# Fitting a nanobody to a basic surface of PhnA

A protein surface that mixes charged side chains, exposed backbone and small nonpolar patches poses a problem of compensation: a binder must make up for the water it displaces from polar groups while also fitting the shape between them. The site considered here, on the PhnA protein from Myxococcia, is such a surface, with lysines and arginines spread over a helix, the neighboring loops and a strand. The binder is a nanobody (VHH) of 122 residues. All structures and effects on binding described here are computed, not measured.

Target sequence: MAKGKDKHNAYQNALQLLGKDLARRAKSKCELSGTPGTLRIFDLEGFGTEPSLDHTLMVCPEVAAHLEHKGLKGAALHYLETAVWSELPVIRRAAVRILEAVDEPWAREAIDNAKMMDANTAEDDEVY

Starting nanobody sequence: QVQLQESGGGLVQAGGSLRLSCAVSGSISNIFITGWYRQAPGKQREFVASINLDGDTNYRDSVKGRFTISRDNAKNTVYLQMNSLKPEDTAVYYCNAQAWSPGGSLDPTEYWGQGTQVTVSS

In silico complex, binder last:
């Protein structure tokens, strides 16, 4: 029944309702790099999935570009080595998404560390 | 539709203090972060401090321990207390607010004040 424009508007409205909760979780910093300043919502699932804290995060513009596989220069990616150890599954998942576009031994090791951390923490069935 | 008005800037000797104020008016219900940036001549604007809805604060490393951001929700005003000022702190200080728009994009709308000059003499 809803047209594509109406579904897009509903999706955007749902993300706005989560924005205050995301800003609170993020403590006014990029959830991947820790950079304060301008932040935006990034949704790892995208259109068609009900927005939730389980697959959305607050990120700075540079990290948002990294999540789109843009600007992947090694010095700018140092934060990923820490992000894979986050207690939050959504942060580890976002870090892996960037790392999968980096064809280097250190990125493969970081992905392995994220998998290790996944095994050590609560499973995603308990988190949206 | 959000207006920001800074005040409290001026000339002060090194080691002195100033308190900047930012009065926030207009459609303020969707603001989720407020803060301060600064720009010295010939340099890029840089982050100074921010505060979110829960009172969580962030600071540029070079100002930690000297600057304090705070908020008075009854007055819709954000403050930057600047102590132990150094000549390197000389800049135009800008108030910033980030807000979500209903039905808007993933990028928040940013609002900026006109700036207030802080000059620290040696």
């Amino acid at each position: 029944m809803a047209k594509g424009k109406d579904k897009h508007n509903a999706y955007q409205n749902a993300l706005q309702l989560l924005g205050k909760d995301l800003a609170r979780r993020a403590k006014s910093k990029c959830e991947l790099s820790g950079t304060p300043g301008t932040l935006r919502i990034f949704d790892l699932e995208g259109f068609g999935t009900e927005p939730s804290l389980d697959h959305t995060l607050m990120v700075c513009p540079e990290v948002a570009a990294h999540l789109e596989h843009k600007g992947l220069k090694g010095a700018a990616l140092h934060y990923l080595e820490t992000a894979v150890w986050s207690e939050l599954p959504v942060i580890r998942r976002a870090a892996v998404r960037i790392l999968e576009a980096v064809d280097e031994p250190w990125a493969r090791e970081a992905i392995d560390n994220a998998k290790m951390m996944d095994a050590n923490t609560a499973e995603d069935d308990e988190v949206y | 539709q959000v207006q920001l008005q800074e005040s409290g800037g001026g000339l002060v000797q090194a080691g002195g203090s100033l308190r900047l104020s930012c009065a926030v008016s207009g459609s303020i219900s969707n603001i989720f972060i407020t803060g301060w940036y600064r720009q010295a001549p010939g340099k890029q604007r840089e982050f100074v401090a921010s505060i979110n809805l829960d009172g969580d604060t962030n600071y540029r490393d070079s100002v930690k321990g000297r600057f304090t951001i705070s908020r008075d929700n009854a007055k819709n005003t954000v403050y930057l207390q600047m102590n132990s000022l150094k000549p390197e702190d000389t800049a135009v200080y800008y108030c910033n607010a980030q807000a979500w728009s209903p039905g808007g994009s993933l990028d928040p709308t940013e609002y900026w004040g006109q700036g207030t000059q802080v000059t620290v003499s040696s």

Residues are numbered sequentially along each chain, without an antibody numbering scheme, and belong to the nanobody unless identified as the target's. In the starting model, the binding loops CDR1 and CDR2 face the target stretch from K20 to K29, while CDR3 spans the helix around target Q16 and the target segment from G37 to I41. Each mutant is made from, and compared with, the best design so far, called the current lead.

## CDR1 and CDR2 along the target helix

The first change is L53D, in CDR2, where the leucine rests against target K20. The mutant is predicted to bind better and becomes the current lead. D53 forms a salt bridge with the same lysine. Leucine can meet only the hydrocarbon part of a lysine, so the gain probably comes from giving the charged tip a partner. Elsewhere, I33 picks up a contact with target L39.

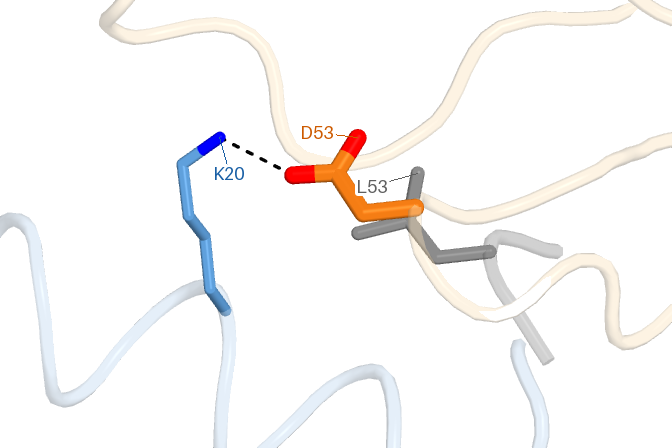
L53D beside target K20, with the old side chain in gray, the new one in orange and the target in blue. Each close-up shows one of several predicted models, with close polar atoms joined by dashes; the text goes by what most predictions agree on, which may be fewer bonds.

In CDR1, I33S replaces an isoleucine that lies against target S28 and L39. Computed binding goes down, and I33 stays. The serine makes no lasting contact with the target, presumably because it is too short and polar to cover the surface that isoleucine reaches.

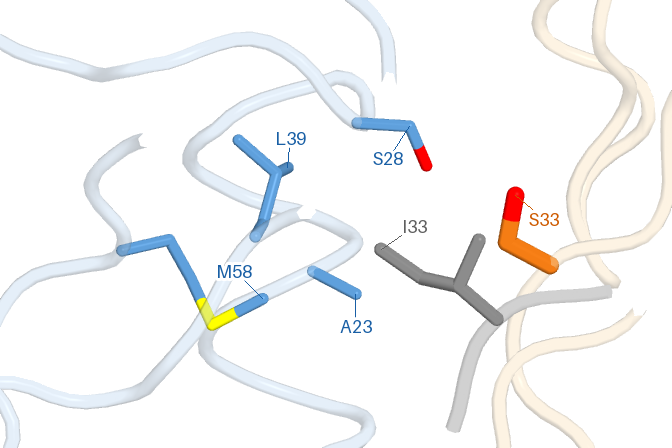
I33S with target A23, S28, L39 and M58.

The next mutant combines D56T in CDR2 with G103F in CDR3. D56 lies along target K27, and G103 just grazes target Q12. The pair scores below the current lead and is dropped. T56 still meets the lysine, and F103 makes hardly any contact despite its size. Losing a negative charge near a lysine could be costly, as could losing a flexible glycine, but this mutant cannot separate the effects.

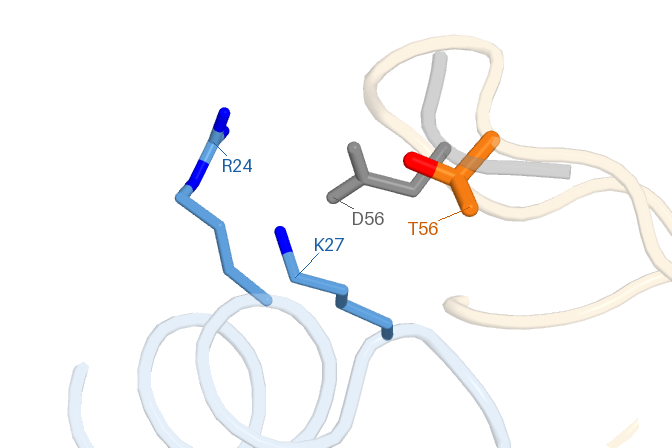
D56T with target R24 and K27.

N52D alters a CDR2 asparagine that hydrogen bonds to target S28 and to the backbone of target A23. The change is predicted to destabilize the complex and is not kept. The mutant cannot be placed reliably on the target, so its contacts are unknown. One plausible cause is that the asparagine amide can donate a hydrogen bond to a backbone carbonyl, whereas a charged aspartate can only accept.

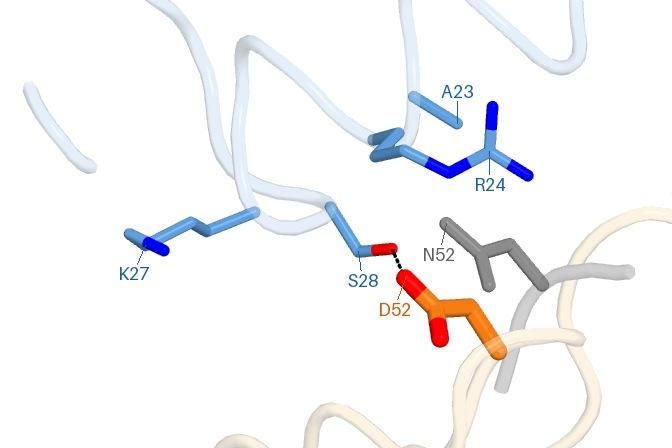
N52D among target A23, R24, K27 and S28.

## The rim near target Q12 and Q16

G104L puts a leucine in place of a CDR3 glycine that only brushes target Q12. It is predicted to be tolerated, scoring about level with the current lead, which keeps its glycine. L104 finds no consistent partner, and W100 loses its contact with target G19. Added nonpolar surface seems to bring little when it has nothing to settle against.

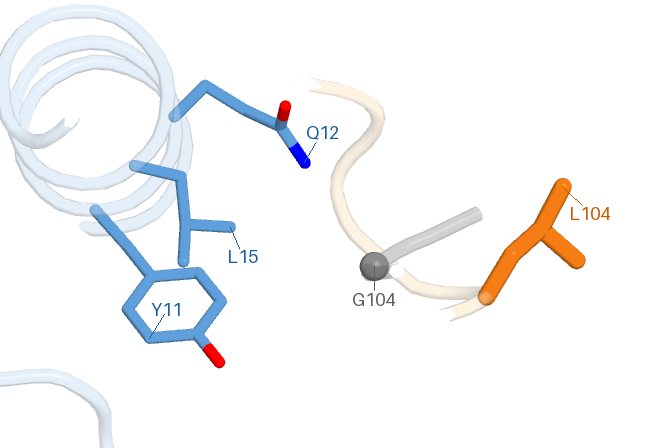
G104L near target Y11, Q12 and L15.

N30D changes a CDR1 asparagine that has only marginal contact with target Q16. Computed binding goes up, and D30 joins D53 in the current lead. The aspartate makes no persistent contact, so direct interactions do not explain the result. Longer-range attraction to the positively charged site is one possibility.

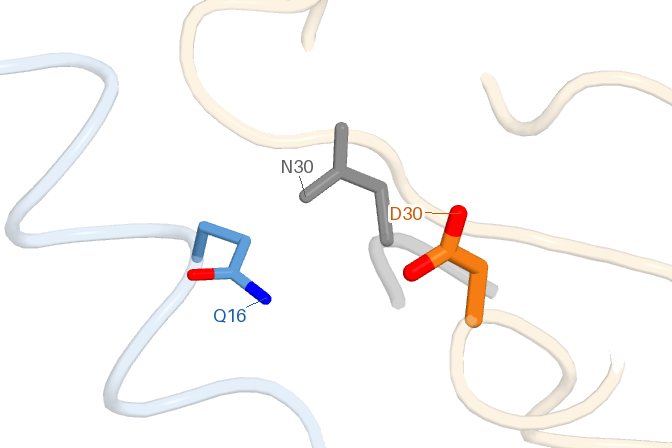
N30D near target Q16.

## The target S28 loop and the surface under CDR3

N58Y and S101T are made together. In CDR2, N58 hydrogen bonds to the backbone of target K27 and S28 and sits against target K29 and P36; in CDR3, S101 now scarcely reaches target Q16. The mutant is predicted to bind far worse, and both changes are discarded. No dependable model of the complex emerges. A bulky tyrosine is unlikely to reproduce the backbone bonds of asparagine, which makes N58Y the stronger suspect, although neither change is tested alone.

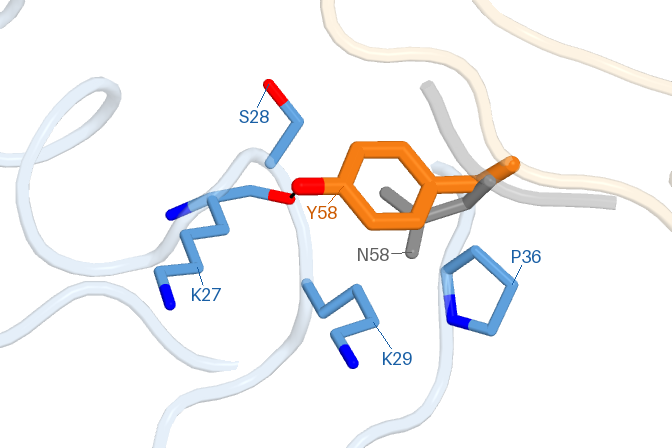
N58Y with target K27, S28, K29 and P36.

Another double mutant pairs S50N in CDR2 with W100L in CDR3. S50 makes only glancing contact with target S28, while W100 covers target L15, Q16 and I41. This combination scores above the current lead, and both changes are carried forward. N50 hydrogen bonds to the backbone of target S28, L100 fits against target Q16 and G19, and D56 gains a salt bridge with target K27. Asparagine may span a gap that serine cannot, and leucine may sit more easily against the helix, but the credit belongs to the pair.

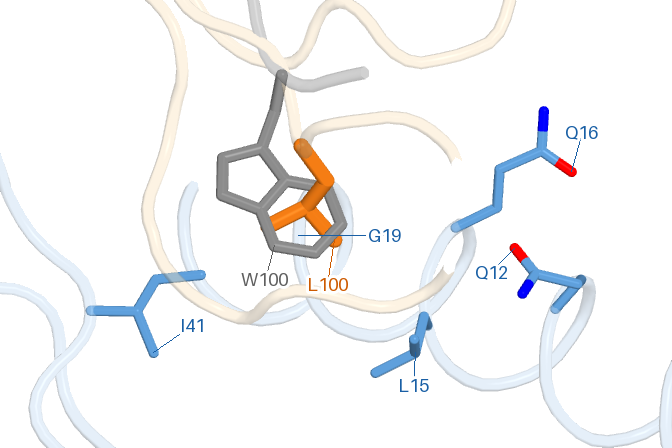
W100L with target Q12, L15, Q16, G19 and I41.

Farther along CDR3, P108F replaces a proline that leans on target R40. The change is predicted to be damaging, so the proline remains. F108 reaches target L39, R40, I41 and M58, but framework residue F47 loses touch with target G37, and N58 with target K29. The large ring may shift the nanobody on the surface, or the loop may need the rigidity of proline. A richer set of local contacts need not improve the interface as a whole.

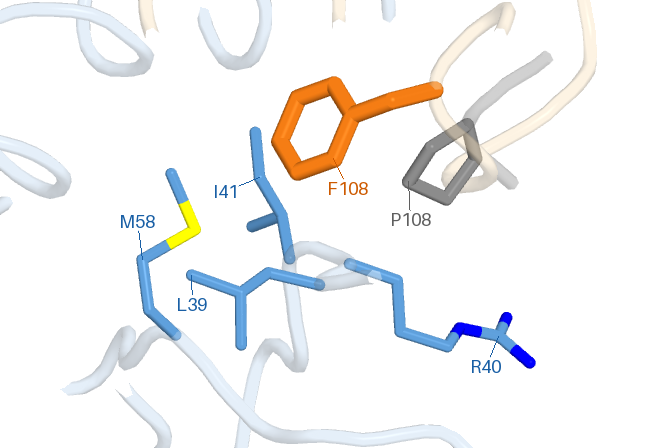
P108F with target L39, R40, I41 and M58.

I51T makes a CDR2 residue smaller and more polar at a position that only skims target S28. Computed binding is essentially unchanged, and the current lead stands. T51 is just as peripheral as the isoleucine, which suggests that this side chain has little part in recognition.

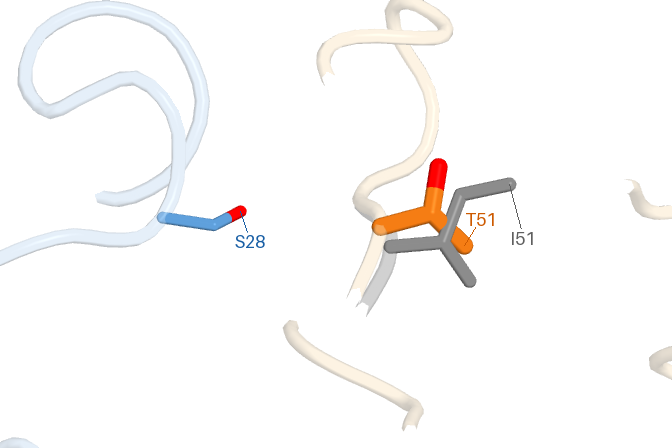
I51T near target S28.

G103R returns to the CDR3 glycine at the fringe of target Q12, this time as a single change. The mutant scores below the current lead and is set aside. R103 makes only faint contact with target N13, which does not account for the loss. A positive charge may be unwelcome near this basic site. Alternatively, the loop may favor glycine, an idea that also fits the earlier mutant containing G103F.

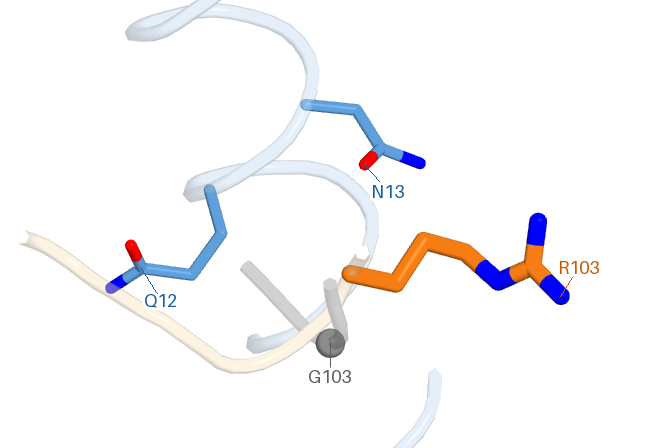
G103R near target Q12 and N13.

## Side chains around target A23 and S28

N50V exchanges the asparagine bonded to the backbone of target S28 for a branched, nonpolar residue. Predicted binding is worse, and N50 is retained. V50 lies only loosely near target S28 and P36, and although D56 gains a backbone hydrogen bond to target S28, this apparently does not compensate. The result supports a useful role for the N50 amide, without showing how much of the earlier gain comes from S50N.

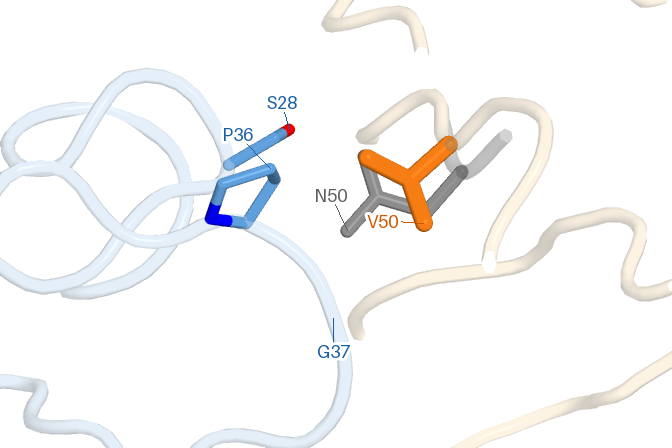
N50V with target S28, P36 and G37.

N52D is now made again, in a lead that has since acquired D30, N50 and L100. As before, N52 bonds to target S28 and the backbone of target A23. Computed binding goes down sharply, and the change is rejected. D52 keeps the bond to target S28 but loses the one to the backbone, and the salt bridge between D56 and target K27 disappears. This fits the proposed need for a hydrogen bond donor. Crowding another carboxylate beside D53, D54 and D56 may add to the cost.

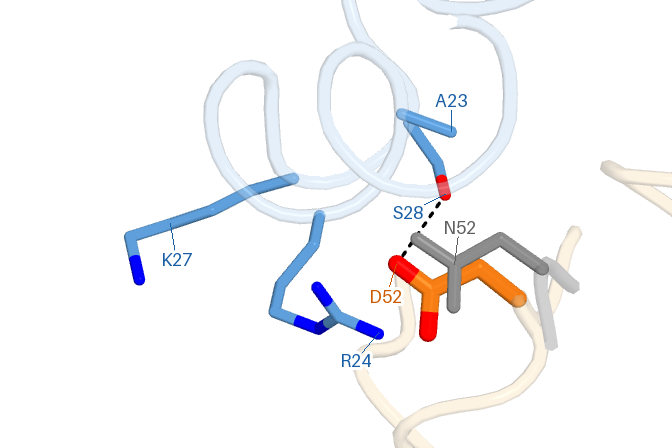
N52D in the later lead, with target A23, R24, K27 and S28.

N52Y places an aromatic ring at the same position, where the amide links target A23 and S28. This mutant scores far below the current lead, which keeps N52. Its position on the target is too uncertain for contacts to be read. Tyrosine can donate a hydrogen bond, but its hydroxyl lies much farther from the main chain, so the position probably requires a donor of the proper reach.

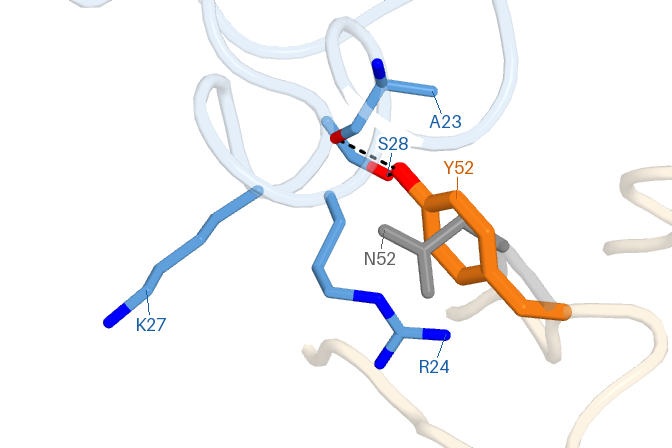
N52Y with target A23, R24, K27 and S28.

In CDR1, I33L moves the branch point of a side chain that now touches target A23, S28 and L39. The change is predicted to stabilize the complex and is adopted. L33 keeps the contacts with target S28 and L39 but gives up target A23. Framework residue Y37 comes against target T38 and D56 gains a backbone hydrogen bond to target S28, while E110 loses its hydrogen bond to target T38. Taken with I33S, this suggests that the position needs nonpolar bulk, and that the shape of leucine lets the surrounding interface settle more favorably.

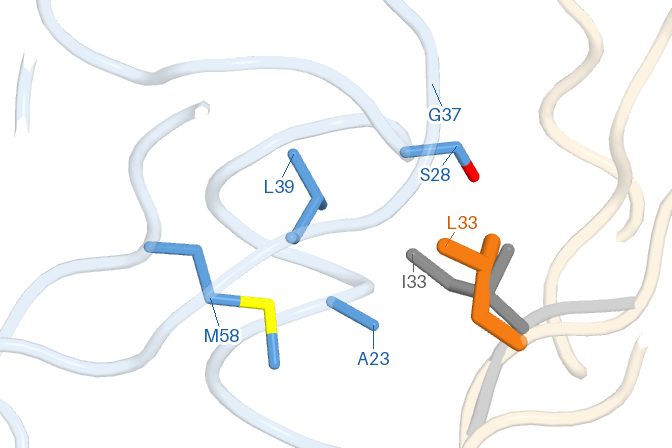
I33L with target A23, S28, G37, L39 and M58.

## The whole interface

The best design overall carries N30D, I33L, S50N, L53D and W100L. It is predicted to bind far better than the starting nanobody, and its interface is modelled with confidence.

Final nanobody sequence: QVQLQESGGGLVQAGGSLRLSCAVSGSISDIFLTGWYRQAPGKQREFVANINDDGDTNYRDSVKGRFTISRDNAKNTVYLQMNSLKPEDTAVYYCNAQALSPGGSLDPTEYWGQGTQVTVSS

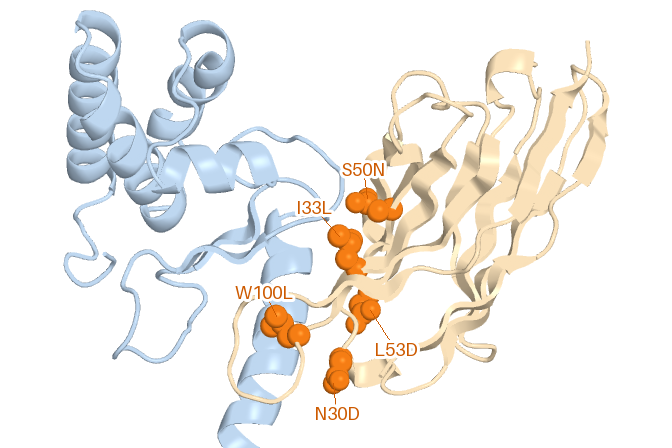
The final complex, with the target in pale blue, the nanobody in pale orange and the side chains that differ from the start as orange spheres.

The predictions favor a binder that answers this target's positive charges with well-placed acids: D53 for target K20, D54 for target R24, D56 for target K27 and D107 for target R40. An aspartate at position 30 also helps, without a direct partner. Exposed target backbone is better served by neutral amides, with N50, N52 and N58 bonding around target A23, K27 and S28, and Q98 reaching target L39.

Nonpolar side chains complete the modelled fit. F32 and L100 lie against the target helix, L33 against target L39, Y37 and F47 over the target loop from P36 to T38, and L106 and P108 against target I41. The predictions argue against a small polar residue at 33, valine at 50, aspartate or tyrosine at 52, arginine at 103, phenylalanine at 108 and, less certainly, tyrosine at 58. Even on this basic surface, they favor added negative charge only where it leaves the hydrogen bonds to the target backbone intact.